Antibody Fv variants against a RelE/ParE family toxin

The target was a type II toxin-antitoxin system RelE/ParE family toxin from Micrococcaceae.

Target sequence: MSYAVQLAPAAVRQLRKLPPDPRRRIQAAIELLAETPRAPGAKKLTGSSGDWRVRTGDYRIIYEIRDAQLIVLVVAMGHRRDIYQH

Starting Fv, numbered sequentially along each chain: VH: QVQLQQSGPRLVRPSQTLSLTCAISGDSITNGRVDWSWIRQSPSRGLEWLGRTFYLGSWFNDYAVSVKSRITVNPDTSRNQFTLQLNSVTPEDTALYYCARGEQPTPDGYLIFDYWGQGTLVTVSS VL: QSALTQPASVSGSPGQSITISCTGTSSDGVNMDDVSWYQQHPDKAPKVLLYEVSKRPSGVSSRFSGSKSGNTASLTISGLQAEDQADYHCSSETYHEPAVFGGGTKLTVL

Backbone model:
């Protein structure tokens, strides 16, 4: 059963700031998360929230997996320099 | 200048699908700086944001948790309009339905709804 | 019940000031740093009065002002006028949704 993808309001603001090419790659990566939220390229991050990360080029997508609701909540995205600085 | 014109039936029977259309003039449904939302209003629950569609190179949808299992918002770029479909309605879905444009007044600000349709009172009754 | 709580009604006389509160009532991640206020006259769509707590769009009277303290935002209407009789809604985003609205406040001008 596939997951529904939801973008947190903060993630939508970040997505709108991206150039077209990175944005298209991030959109494609998000679509794959709906079918396989724990794909081989995904890494579970250490921390209180239990967030996950996937990469697409120099960009990162941070997300939560809500198994009970079958939701992937994308909480942040951006260039690897910006994501790690936050 | 931007105008949102709603259309659709005002009476829907329980268990059926509520369908409404919002036609946009003075802006494009593919405007990447805005989103296109449905919001309803009832005496008991006040204003409720239901969902949105927006275009950023591809189409995105977000839906309120309370209706997520029953709602679909679809864009139609050829007609510059978007629709609401709410399945399996009950009398509790009786409300005044608005379409609205969401925009950010500042680059990092949050959405406000700056243009609204005229409203459609939909009654769900046998 | 909304994540934002407003009084159901308030009243005032012409020339007075009144304040309408909007309080985050849950831990659902309501962001009180960016509260918006809408005015709604009977049979009309809502119209934005304030955004980002205290900012006024062009064309909105300076009689409308906003503030925030802790988890409560406030709309103040000074120099109350008959045409201010309307419903007032606060709105904010949550962690999951771009907009949640308070239950609304009916202002009666006596």
């Amino acid at each position: 059963m596939s997951y529904a993808v939801q973008l947190a309001p903060a993630a939508v603001r970040q997505l709108r700031k991206l150039p077209p090419d990175p944005r298209r790659r991030i959109q494609a990566a998000i679509e794959l998360l709906a079918e396989t939220p724990r794909a081989p390229g995904a890494k579970k991050l250490t921390g209180s929230s239990g967030d996950w990360r996937v990469r697409t080029g120099d960009y990162r997508i941070i997300y939560e997996i809500r198994d009970a609701q079958l939701i992937v909540l994308v909480v942040a995205m951006g260039h690897r320099r910006d994501i790690y600085q936050h | 200048q931007v105008q949102l014109q709603q259309s659709g039936p005002r009476l829907v029977r329980p268990s059926q699908t509520l369908s409404l259309t919002c036609a946009i003039s003075g802006d494009s449904i593919t405007n990447g700086r805005v989103d296109w939302s449905w919001i309803r209003q009832s005496p008991s629950r006040g204003l409720e944001w239901l969902g949105r569609t927006f275009y950023l190179g591809s189409w995105f949808n977000d839906y309120a948790v309370s209706v997520k299992s029953r709602i679909t918002v679809n864009p139609d770029t050829s007609r510059n309009q978007f629709t609401l479909q709410l399945n399996s309605v009950t009398p509790e879905d009786t409300a005044l339905y608005y379409c609205a444009r969401g925009e950010q007044p500042t680059p990092d600000g949050y959405l406000i709804f700056d243009y609204w349709g005229q409203g459609t009172l939909v009654t769900v009754s046998s | 019940q909304s994540a934002l709580t407003q009084p159901a009604s308030v009243s005032g006389s012409p020339g007075q000031s009144i304040t309408i509160s909007c309080t985050g009532t849950s831990s659902d991640g309501v962001n009180m740093d960016d509260v918006s206020w809408y005015q709604q006259h009977p049979d009309k769509a809502p119209k934005v009065l304030l955004y980002e707590v205290s900012k006024r769009p062009s064309g909105v009277s300076s009689r409308f002002s906003g503030s925030k303290s802790g988890n409560t935002a406030s709309l103040t209407i000074s120099g109350l006028q008959a045409e201010d009789q309307a419903d007032y809604h606060c709105s904010s985003e949550t962690y999951h949704e771009p907009a949640v609205f308070g239950g609304g406040t009916k202002l009666t001008v006596l």

All structures and binding effects described here were computed, and none were measured.

1. Heavy-chain L56M was computed to be unfavorable relative to the start. Leu56 in CDR-H2 had rested against target Leu15 and Arg16, with a backbone hydrogen bond to target Gln27. The mutant could not be placed reliably, suggesting that branched leucine fitted this patch better than longer, more flexible methionine.

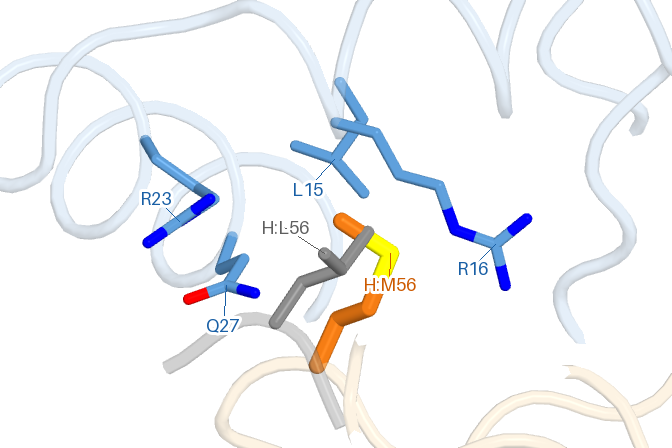
Heavy-chain L56M, with the old side chain gray, the new one orange, and target Leu15, Arg16, Arg23 and Gln27 blue. Dashes in these pictures mark polar contacts in a single prediction; a bond that most other predictions lack is treated as absent in the text.

2. With heavy-chain G32E, computed binding went up, and this mutant became the running best. The CDR-H1 glycine had only grazed target Arg16. Glutamate made a backbone hydrogen bond to it and a salt bridge to target Arg23. That charge pairing probably outweighed the loss of light-chain contacts with target Leu73 and Gln6.

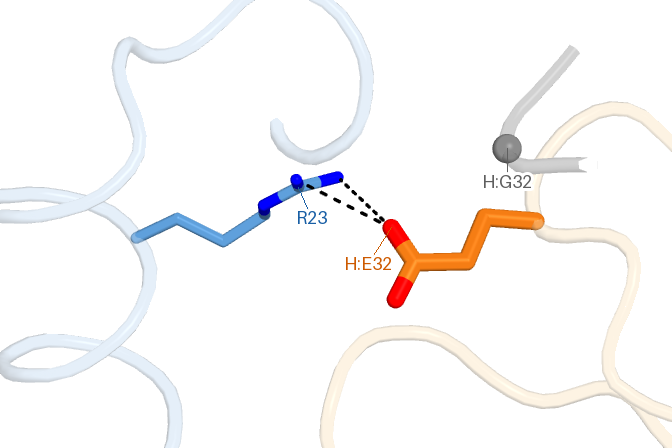
Heavy-chain G32E beside target Arg23.

3. Heavy-chain R52K and Y110E left computed binding about level and were not kept. Arg52 in CDR-H2 had brushed target Leu7 and Val12, whereas lysine found no lasting contact. In CDR-H3, glutamate gave up most of Tyr110's packing against target Arg13, hinting that this packing mattered little.

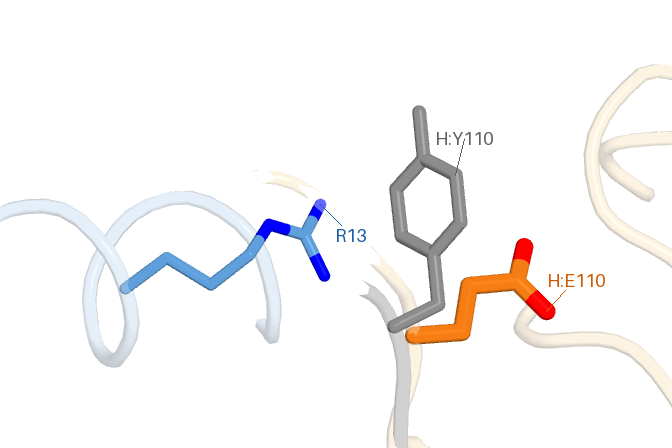
Heavy-chain Y110E beside target Arg13.

4. Heavy-chain L56T with light-chain H96W was computed to be strongly unfavorable. Leu56 had covered target Leu15 and Arg16, and His96 in CDR-L3 had hydrogen-bonded to target Arg66. No dependable complex emerged. Threonine may have been too short and polar, or tryptophan too bulky.

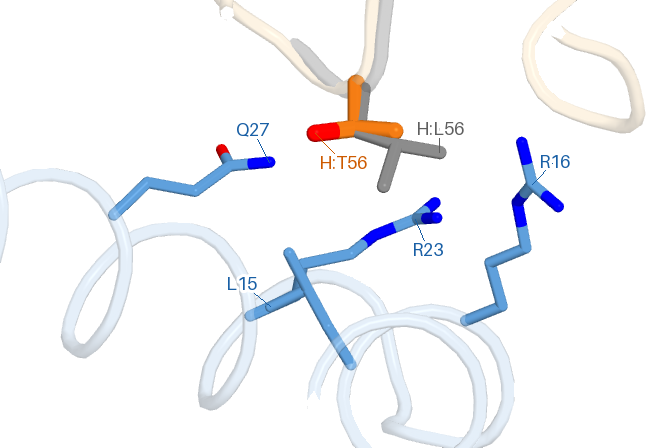
Heavy-chain L56T laid onto the earlier pose, with target Leu15, Arg16, Arg23 and Gln27.

5. Computed binding fell sharply with heavy-chain R33K and S58R. Arg33 in CDR-H1 had only skimmed target Arg16, as Ser58 in CDR-H2 had target Gln27 and Glu31. The mutant's placement was uncertain, and those marginal contacts did not explain so large a loss.

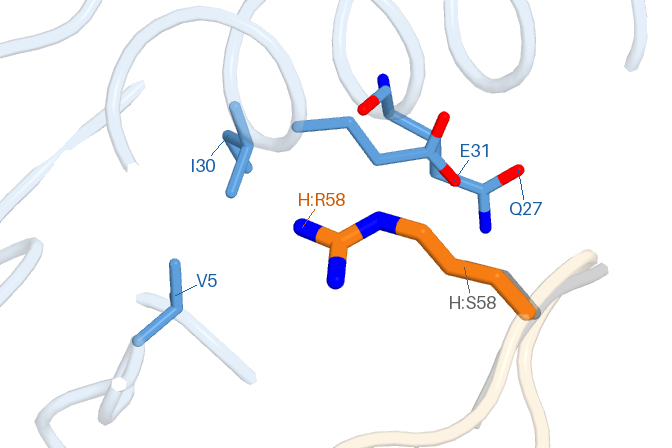
Heavy-chain S58R overlaid on the earlier pose, near target Val5, Gln27, Ile30 and Glu31.

6. Heavy-chain F54H plus light-chain E93Q sent computed binding far down. Phe54 in CDR-H2 had lain against target Leu7 and Val12, while Glu93 in CDR-L3 had touched target Pro9 and formed a salt bridge with target Arg13. The mutant had no reliable binding geometry. Adding polarity at a hydrophobic patch and removing a paired charge were both plausible causes.

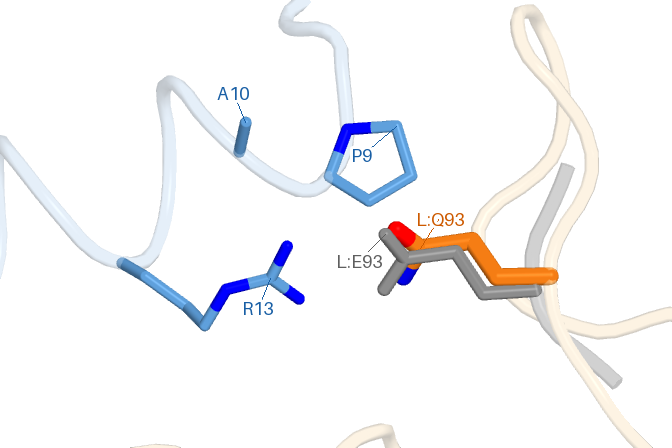
Light-chain E93Q on the earlier pose, with target Pro9, Ala10 and Arg13.

7. Heavy-chain G109W and light-chain E93D were computed to be very unfavorable together. Gly109 in CDR-H3 had just reached target Arg13, the salt-bridge partner of light-chain Glu93. Aspartate kept the charge but may have lacked the reach, and tryptophan may have crowded the site. Without a trustworthy structure, neither explanation could be confirmed.

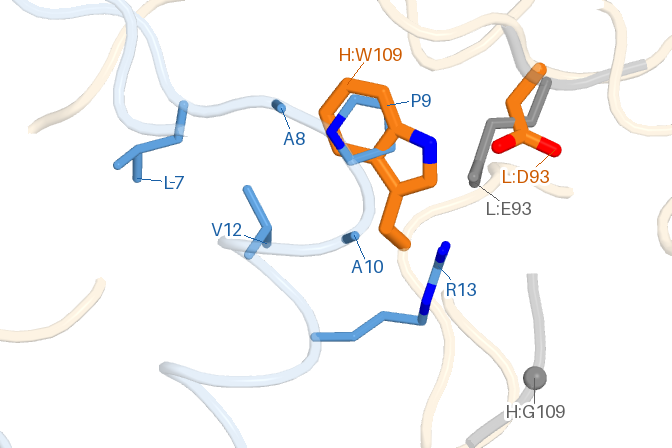
Light-chain E93D and heavy-chain G109W on the earlier pose, near target Pro9, Val12 and Arg13.

8. With heavy-chain S58G and light-chain E93A, computed binding dropped steeply. The complex could not be modelled with confidence. Ser58 had made little contact, so losing Glu93's pairing with target Arg13 seemed the likelier cause, although glycine could also have loosened CDR-H2.

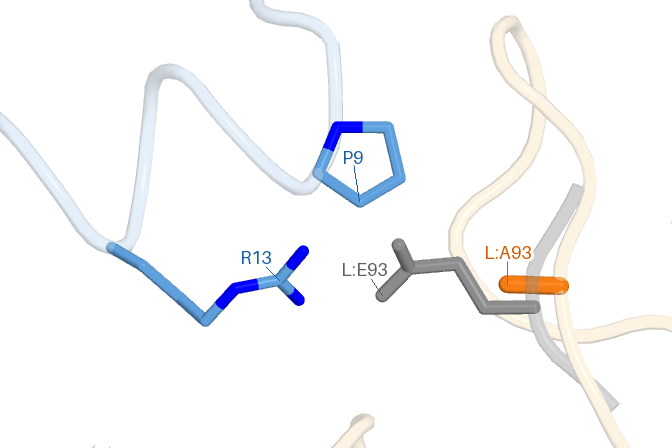
Light-chain E93A on the earlier pose, beside target Pro9 and Arg13.

9. Heavy-chain F54Y alone was computed to be strongly unfavorable. It added only a hydroxyl to the ring that had met target Leu7 and Val12, yet no convincing bound arrangement remained. The site apparently had little tolerance for extra length or a buried polar group.

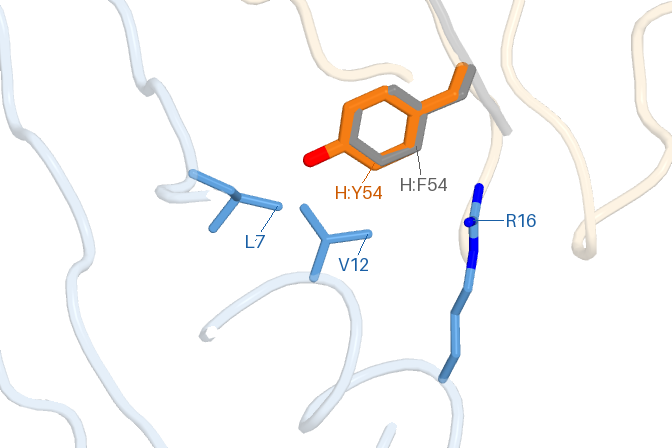
Heavy-chain F54Y laid onto the earlier pose, with target Leu7, Val12 and Arg16.

10. Heavy-chain V34D with light-chain P98K lowered computed binding greatly. Val34 in CDR-H1 had made a backbone hydrogen bond to target Arg16, and Pro98 in CDR-L3 had sat against target Pro9. The new contacts could not be established. Each edit replaced a nonpolar residue with a charged one, possibly disturbing its loop.

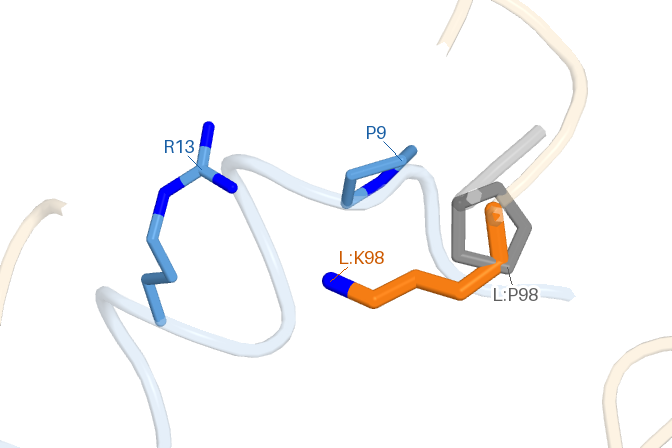
Light-chain P98K near target Pro9 and Arg13.

11. Heavy-chain F60Y with light-chain Y95K was computed to be favorable, and both joined G32E in the running best. Phe60 in CDR-H2 had contacted target Leu7 and Leu15; tyrosine kept the former and hydrogen-bonded to target Gln27. In CDR-L3, Lys95 traded packing on target Val75 for a salt bridge to target Glu64. Heavy-chain Leu56 also gained contact with target Arg23. Either new polar pairing could have supplied the benefit.

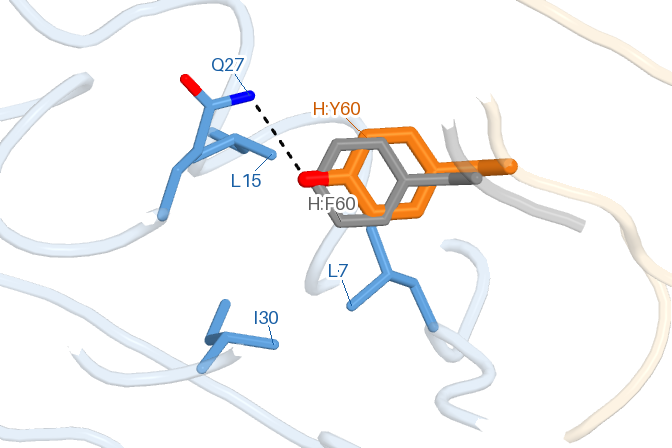
Heavy-chain F60Y among target Leu7, Leu15, Gln27 and Ile30.

12. Heavy-chain Y110N made essentially no difference to computed binding and was not carried forward. Asparagine hardly reached target Arg13, where tyrosine had packed. Elsewhere, heavy-chain Phe54 regained contact with target Leu7, and heavy-chain Arg52 no longer sat near the like charge of target Arg16. The tyrosine ring again appeared dispensable.

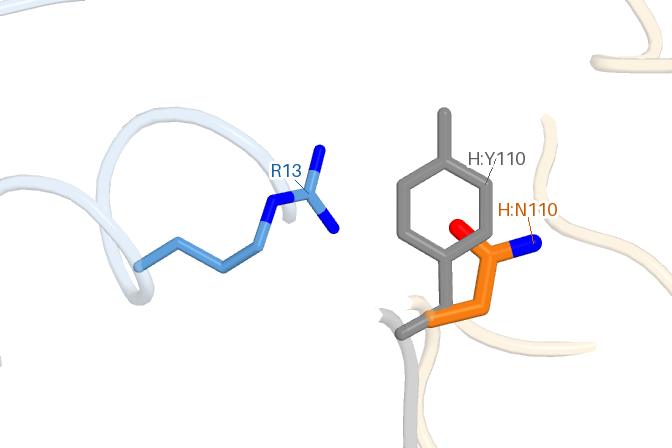
Heavy-chain Y110N beside target Arg13.

13. After heavy-chain E32Q and L56S, computed binding went down heavily. The mutant's position on the target was unresolved. Glutamine lacked the charge Glu32 had paired with target Arg23, and serine lacked the hydrocarbon bulk Leu56 had laid against target Leu15, Arg16 and Arg23. Both losses may have contributed.

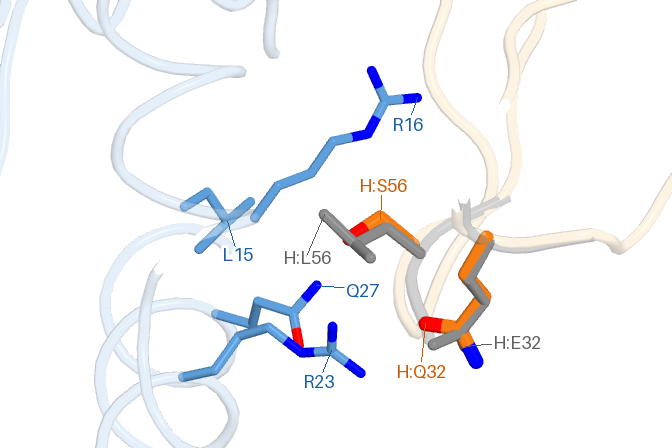
Heavy-chain L56S and E32Q on the earlier pose, with target Leu15, Arg16, Arg23 and Gln27.

14. Heavy-chain E32V and G57Q were computed to be unfavorable. Val32 made a backbone hydrogen bond to target Arg16 but gave up the salt bridge to target Arg23. In CDR-H2, where glycine had lacked a steady partner, Gln57 hydrogen-bonded to target Arg23 and Gln27 and packed against the latter. Light-chain Lys95 also lost its bridge to target Glu64, so the new contacts apparently did not repay the lost charge pairs.

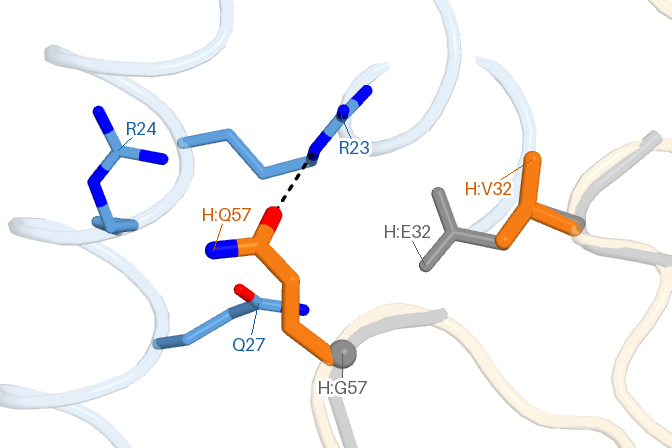
Heavy-chain G57Q and E32V near target Arg23, Arg24 and Gln27.

15. Light-chain E93W and E97M brought a large fall in computed binding. Trp93 still lay against target Pro9 but had no salt bridge to target Arg13, while position 97 remained peripheral. On the heavy chain, Gln104 lost its hydrogen bond to target Arg16, though Asp35 gained a bridge to that arginine and Tyr110 reached target Pro9. The result again pointed to light-chain Glu93, without isolating it.

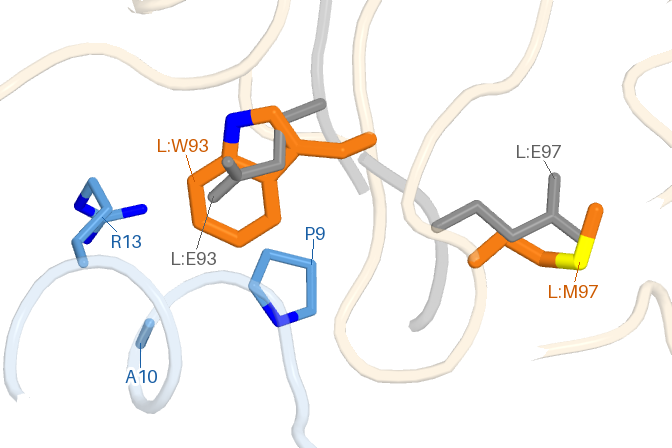
Light-chain E93W and E97M with target Pro9, Ala10 and Arg13.

16. Heavy-chain F54L and Y110M raised computed binding greatly, and both entered the running best. Leu54 kept phenylalanine's contact with target Val12, while Met110 only grazed target Arg13. Heavy-chain Tyr60 and Asp62 gained packing on target Val5 and Leu7, respectively. Heavy-chain Arg52 was no longer close to target Arg16, and heavy-chain Leu56 lost contact with target Arg23. A smaller, still nonpolar residue at 54 may have let the surfaces settle together, but neither edit was tested alone.

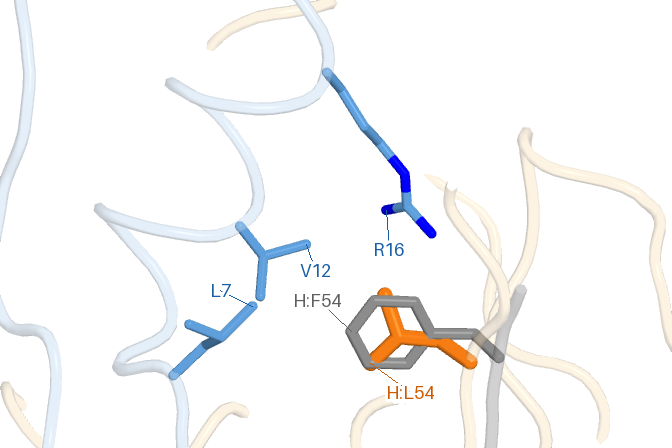
Heavy-chain F54L with target Leu7, Val12 and Arg16.

17. Heavy-chain Q104Y and P107D, both in CDR-H3, were computed to be roughly neutral, so the running best stood. Gln104 had packed against target Arg13 and hydrogen-bonded to target Arg16. Tyrosine instead leaned on that Arg16, which also lost its backbone hydrogen bond with heavy-chain Val34. Asp107, like proline, scarcely met target Arg13 and Lys17. The new packing may have offset the losses.

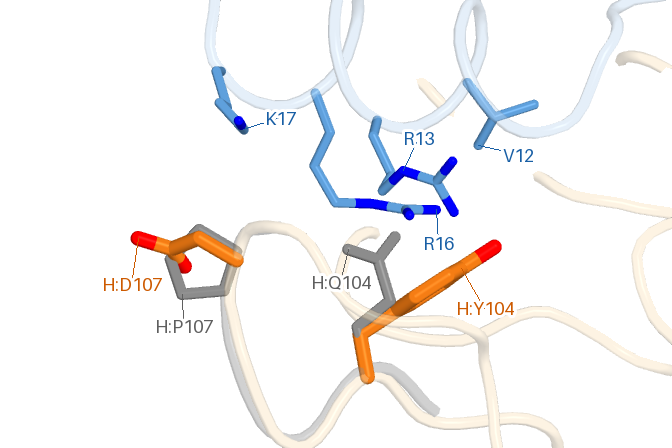
Heavy-chain Q104Y and P107D near target Val12, Arg13, Arg16 and Lys17.

18. Computed binding went down with heavy-chain D35E and P107W. Glu35 in CDR-H1 preserved aspartate's salt bridge to target Arg16, and Trp107 added packing against target Lys17. These contacts did not account for the decline.

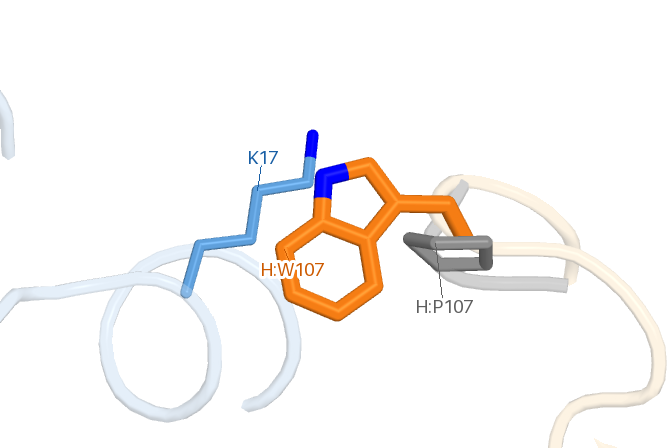
Heavy-chain P107W beside target Lys17.

The best design overall was mutant 16, carrying heavy-chain G32E, F54L, F60Y and Y110M with light-chain Y95K. Its computed binding was far better than the start's, and its interface was predicted with confidence.

Final sequence: VH: QVQLQQSGPRLVRPSQTLSLTCAISGDSITNERVDWSWIRQSPSRGLEWLGRTLYLGSWYNDYAVSVKSRITVNPDTSRNQFTLQLNSVTPEDTALYYCARGEQPTPDGMLIFDYWGQGTLVTVSS VL: QSALTQPASVSGSPGQSITISCTGTSSDGVNMDDVSWYQQHPDKAPKVLLYEVSKRPSGVSSRFSGSKSGNTASLTISGLQAEDQADYHCSSETKHEPAVFGGGTKLTVL

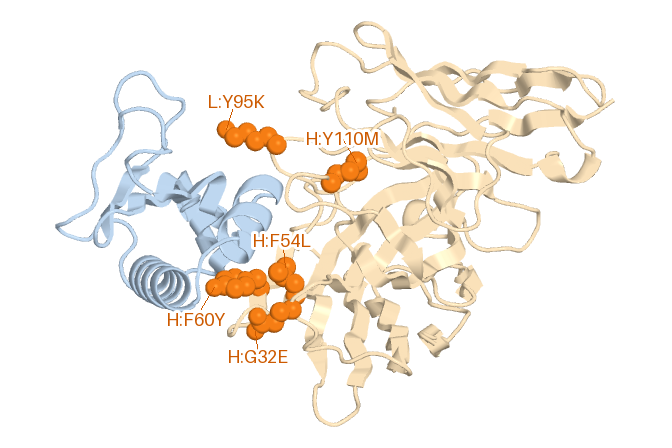
The final complex, with the target pale blue, the binder pale orange and side chains that differ from the start as orange spheres.

The predictions favored acidic side chains facing the target's basic helical residues: heavy-chain Glu32 at target Arg23, heavy-chain Asp35 at target Arg16, heavy-chain Asp108 at target Lys17, and light-chain Glu93 at target Arg13. They also favored leucines at heavy-chain 54 and 56, covering target Val12 and Leu15. Heavy-chain Tyr60 combined hydrophobic packing with a hydrogen bond to target Gln27. It was favored jointly with light-chain Lys95, which ended up against target Val75 without its earlier salt bridge. Heavy-chain 110 tolerated varied side chains.

The predictions argued against polar rings at heavy-chain 54, replacing heavy-chain Leu56, removing the charge at heavy-chain 32, and changing light-chain Glu93 even to aspartate, though only F54Y and L56M among these were tested singly. Extra contacts did not by themselves raise computed binding, particularly when a salt bridge was lost along the way.